A phenylalanine lies at the heart of the binding site on the bacterial nucleoside triphosphate pyrophosphohydrolase MazG. With a neighbouring leucine and methionine it forms a nonpolar patch on one helix, flanked by acidic residues on one side and lysines on the other. The binder examined here is a helical minibinder of 75 residues. All structures and binding effects described are predicted by computation, and none is measured in a laboratory.

Target sequence: MWDREQTHESLIRYLEEETGEFIQAVKSRDTENMKEELGDILLQVMFHSQIAKKNGKFTIDDVIDTLVSKLKRRHPHVFAGKKVDSVKEILNNWKEIKKLERRS

Starting binder sequence: SERLRRRFLRHVRFMIRLFGPEEVLEAFEDGVGALNRLVEQLKRETGNRRLIRAAERAARGMQRNLDMVREEINQ

## Variant 1: V24L and E26I

Binder Val24 rests on that phenylalanine, target Phe47, while binder Glu26 forms a salt bridge with target Lys53. With V24L and E26I together, predicted binding is reduced. The complex cannot be modelled reliably, and either crowding at Phe47 or the lost charge could be responsible.

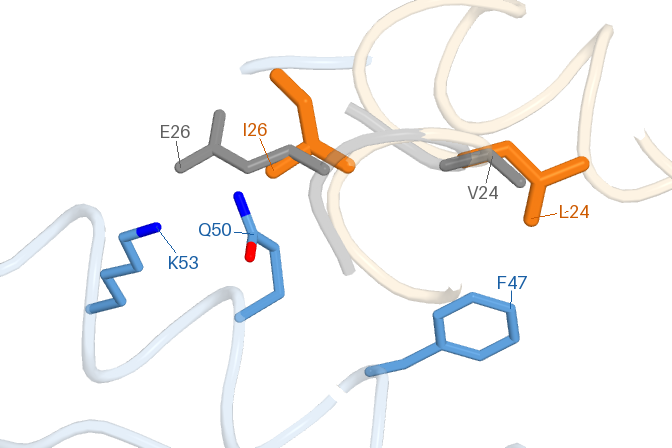
V24L and E26I near target Phe47, Gln50 and Lys53, with old side chains in gray, new ones in orange and target residues in blue. In every panel, a dashed line is a polar contact in that particular model; the description keeps to bonds found in a majority of the models.

## Variant 2: M62R

M62R replaces a methionine in the binder's third helix that touches target Met46. The variant scores below the starting design. No dependable structure emerges, but a charged group is probably a poor partner for this nonpolar surface.

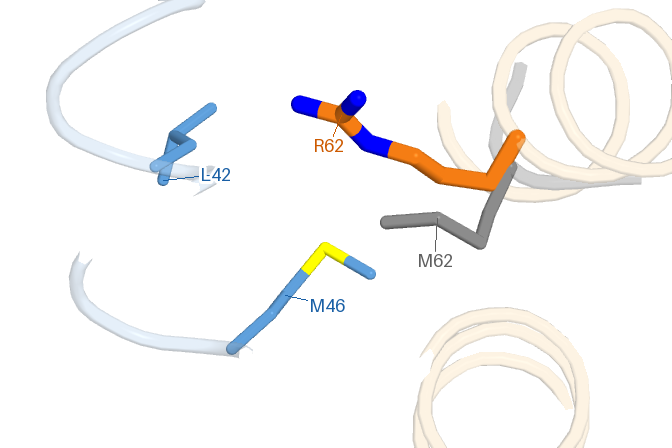
M62R beside target Leu42 and Met46.

## Variant 3: R7Y

In the binder's first helix, R7Y removes an arginine that makes salt bridges with target Glu21, Glu36, Glu37 and Asp40. Predicted binding is essentially unchanged, and the mutation is not kept. The tyrosine lies against Glu36 and Asp40 and hydrogen-bonds to the latter, which may offset the lost ion pairs.

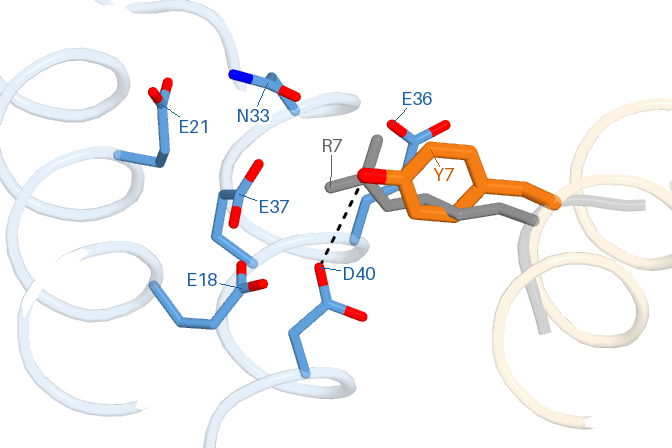
R7Y among target Glu21, Glu36, Glu37 and Asp40.

## Variant 4: R37Y

Arg37, in the binder's second helix, pairs with target Asp61. Computed binding goes down with R37Y. The tyrosine's placement is uncertain, though a neutral ring presumably cannot replace the attraction between opposite charges here.

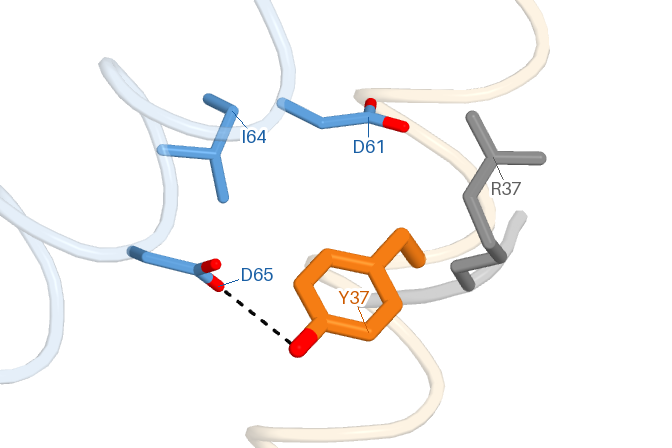
R37Y with target Asp61, Ile64 and Asp65.

## Variant 5: R7H

R7H again replaces the binder arginine that bridges the acidic cluster around target Glu36 and Asp40. Predicted affinity increases, making this the best design so far. Histidine packs against both residues and hydrogen-bonds to Asp40. Tyrosine makes the same contacts without a gain, so contacts alone do not explain the result; the smaller ring may simply fit more easily.

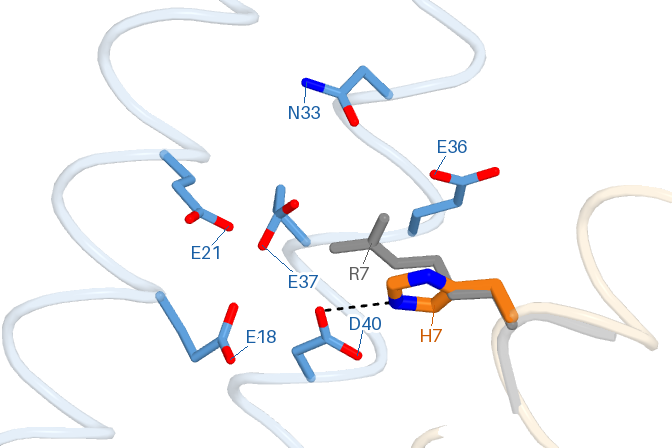
R7H among target Glu21, Glu36, Glu37 and Asp40.

## Variant 6: L51A

With His7 carried forward, L51A shortens a third-helix leucine that sits against target Leu71 and Phe79. Predicted binding is reduced. Alanine keeps no stable contact with the target, suggesting that this second nonpolar patch needs a longer side chain.

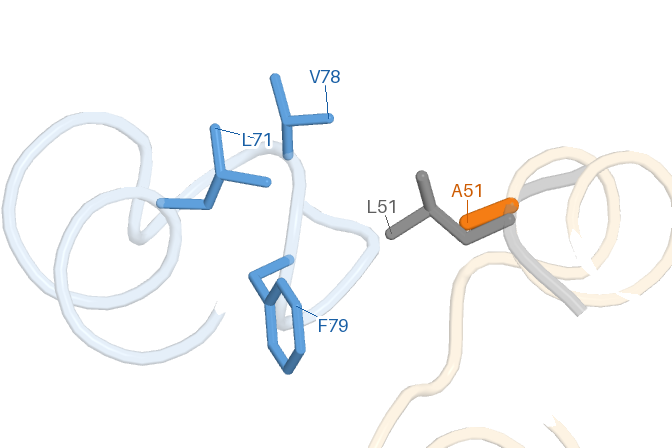
L51A opposite target Leu71, Val78 and Phe79.

## Variant 7: L38Y

Binder Leu38 meets target Ile64 from the second helix. The L38Y variant scores far below the best design so far. Its bound arrangement is unresolved, but a bulky ring with a polar tip may not fit where leucine does.

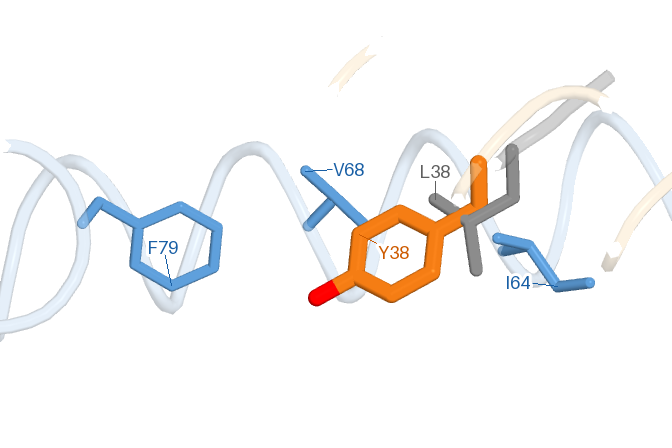
L38Y near target Ile64, Val68 and Phe79.

## Variant 8: D30Y

D30Y exchanges a second-helix aspartate that is paired with target Lys53. Computed binding goes down sharply. The tyrosine touches target Lys53, Thr59, Ile60 and Asp61, with a hydrogen bond to the last. Elsewhere, binder Ala34 loses target Asp61 and binder Leu18 gains target Tyr14. The added contacts apparently fail to repay the lost salt bridge and the shift in packing.

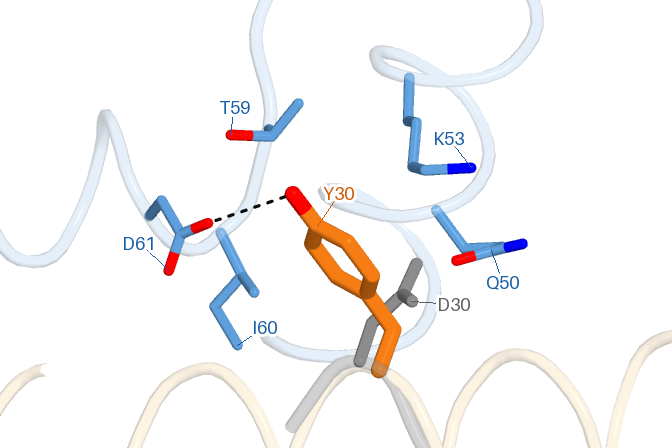
D30Y with target Lys53, Thr59, Ile60 and Asp61.

## Variant 9: A34M and E45N

Binder Ala34 sits against target Asp61, and binder Glu45 pairs with target Lys72 while leaning on Phe79. When A34M and E45N are combined, predicted affinity decreases greatly. There is no trustworthy model of the complex, and the effects of added bulk and lost charge cannot be separated.

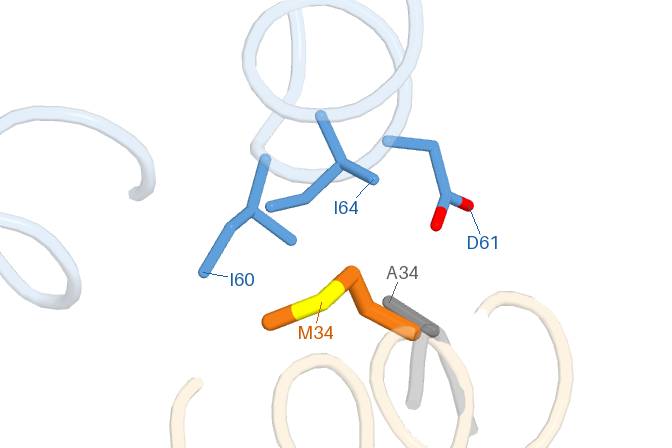
A34M beside target Ile60, Asp61 and Ile64.

## Variant 10: G31Y

G31Y adds a ring where a second-helix glycine only grazes target Ile60. Predicted binding stays about the same, so glycine is retained. The tyrosine reaches target Leu42, Met46, Ile60 and Ile64, but binder Met62 loses its hold on Met46, and the gain and loss may cancel.

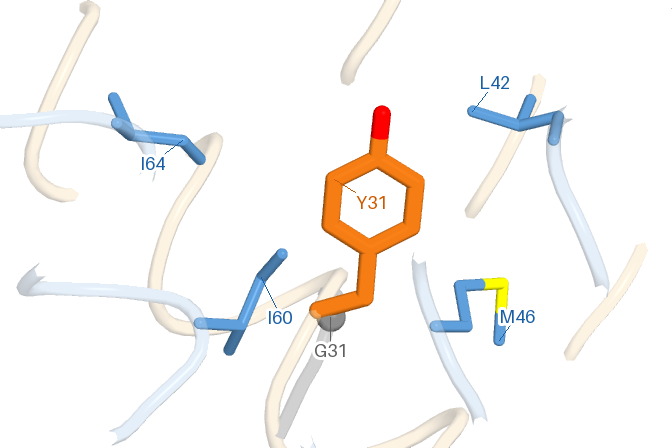
G31Y among target Leu42, Met46, Ile60 and Ile64.

## Variant 11: L4S and H7R

L4S replaces a first-helix leucine lying along target Lys35 and Glu36, and H7R removes the histidine on target Glu36 and Asp40. The pair scores below the best design so far. Arginine regains its salt bridges, while serine only brushes the target. Arginine already ranks below histidine at this position, so the serine's share of the loss is unclear.

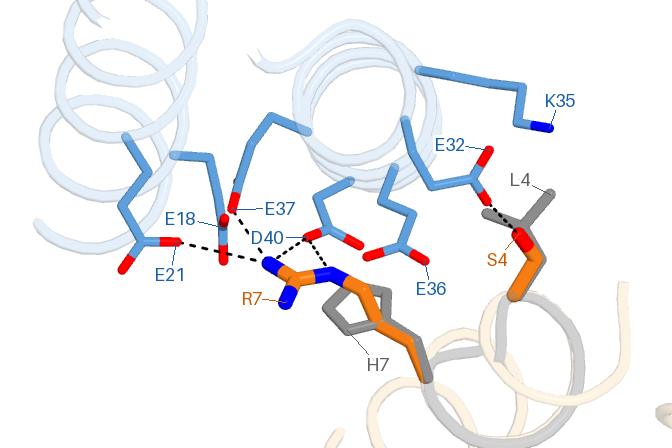
L4S and H7R near target Lys35, Glu36, Glu37 and Asp40.

## Variant 12: F28Q

Phe28, in the binder's second helix, covers the central patch of target Leu43, Met46 and Phe47. With F28Q, predicted binding is greatly reduced. Glutamine keeps only Met46, although binder Phe8 now reaches target Leu43 and binder Met62 reaches target Leu42. These contacts seem a poor substitute for a broad, nonpolar ring.

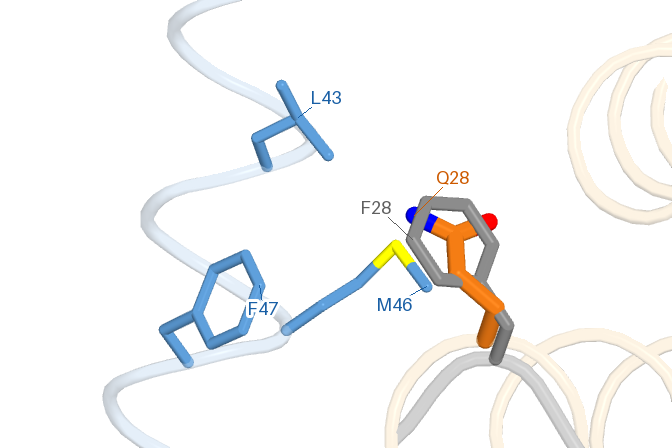
F28Q over target Leu43, Met46 and Phe47.

## Variant 13: R3P and L42A

R3P removes a binder arginine paired with target Glu36, and L42A trims a binder leucine resting on target Phe79. Computed binding goes down steeply. Neither new residue holds a steady contact with the target. Proline may disturb the first helix and alanine may leave a gap, but neither effect is isolated.

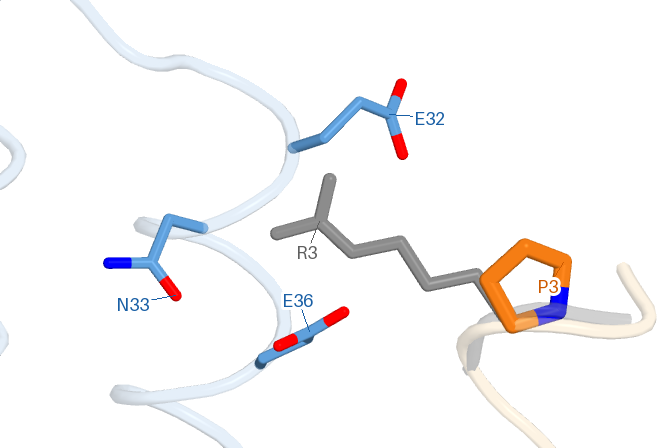
R3P near target Glu32, Asn33 and Glu36.

## Variant 14: L4R

L4R puts a positive charge where binder Leu4 packs against target Lys35 and Glu36. Predicted affinity decreases markedly. The arginine finds no lasting partner, binder Arg3 stops packing against Glu36, and binder His11 loses its hydrogen bond to target Asp40. The leucine may help seat this whole end of the helix.

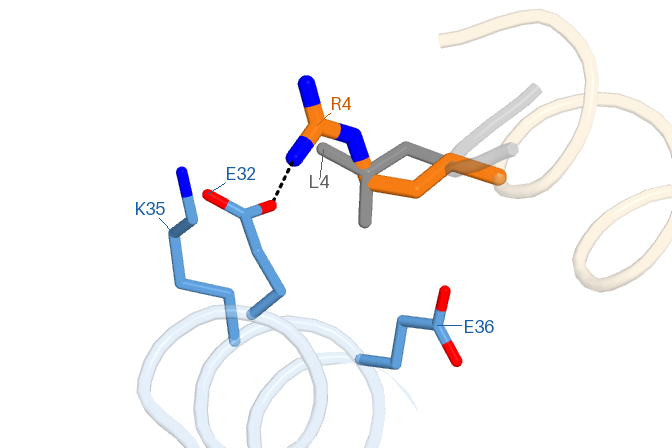
L4R beside target Glu32, Lys35 and Glu36.

## Variant 15: H11Q

Binder His11 touches target Asp40 and Leu43 and hydrogen-bonds to the aspartate. Predicted binding is improved by H11Q, which joins His7 in the best design so far. Glutamine touches both residues without the hydrogen bond, and binder Arg3 no longer packs against target Glu36. The contacts do not account for the gain.

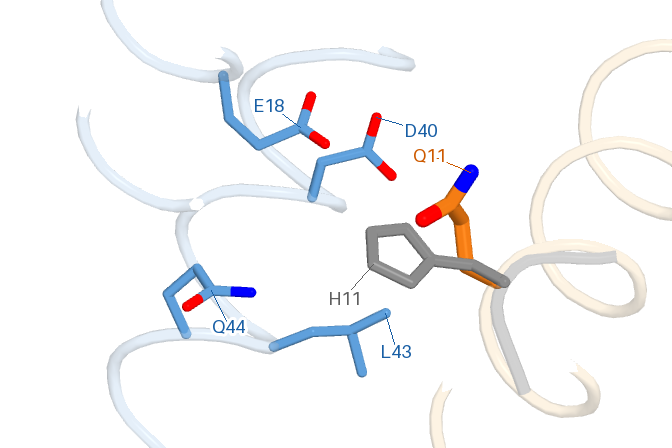
H11Q with target Glu18, Asp40, Leu43 and Gln44.

## Variant 16: M15Y and A27V

M15Y and A27V alter residues on the binder's first and second helices that both touch target Phe47, with the alanine also meeting Gln50. Computed binding goes up, and both mutations are kept. Tyrosine spans target Leu43 and Phe47 and hydrogen-bonds to Gln44, while valine adds target Met46 to the alanine's contacts. Fuller coverage of the central patch is a likely reason, though neither mutation can be credited alone.

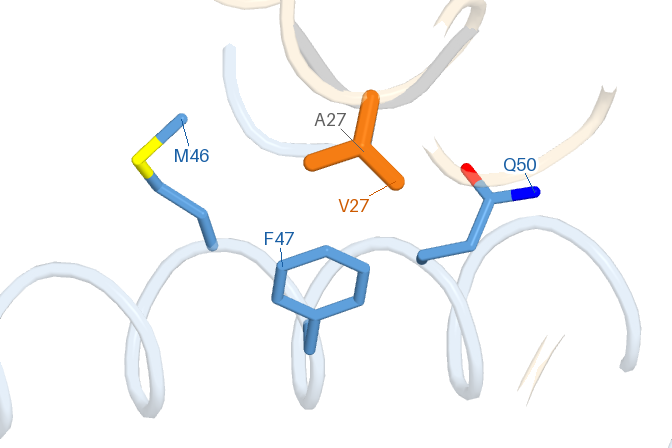
A27V against target Met46, Phe47 and Gln50.

## The final design

The best design overall carries R7H, H11Q, M15Y and A27V. It scores far above the start, and its interface is predicted with confidence.

Final binder sequence: SERLRRHFLRQVRFYIRLFGPEEVLEVFEDGVGALNRLVEQLKRETGNRRLIRAAERAARGMQRNLDMVREEINQ

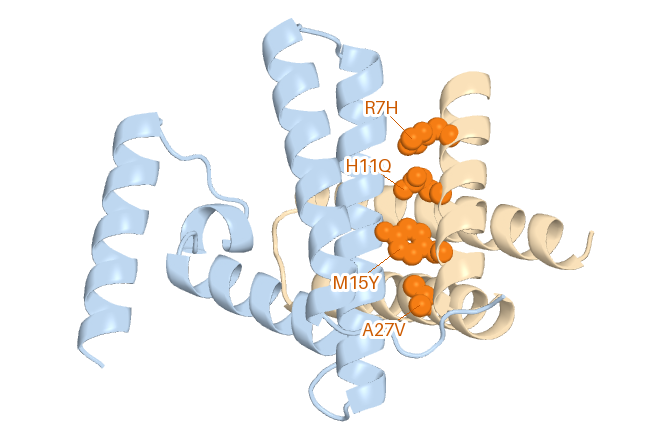
The final complex, with the target in pale blue, the binder in pale orange and the side chains that differ from the start as orange spheres.

The predictions favor a binder that covers target Leu43, Met46 and Phe47 with aromatic and compact nonpolar side chains, here Tyr15, Phe19, Val24, Val27, Phe28 and Met62. Binder leucines at 38, 42 and 51 extend this packing across target Ile64, Leu71 and Phe79. Around it, the favored designs keep binder Glu26 and Asp30 opposite target Lys53, binder Arg37 opposite Asp61, and binder Glu45 opposite Lys72, although only positions 30 and 37 among these are tested singly.

Near target Glu36 and Asp40, the predictions prefer binder Leu4, His7 and Gln11, and arginine at 4 or 7 does less well despite its complementary charge. They also disfavor polar replacements at binder positions 28 and 62, tyrosine at 30, 37 or 38, and a shortened side chain at 51. Additional contacts alone do not ensure better predicted binding.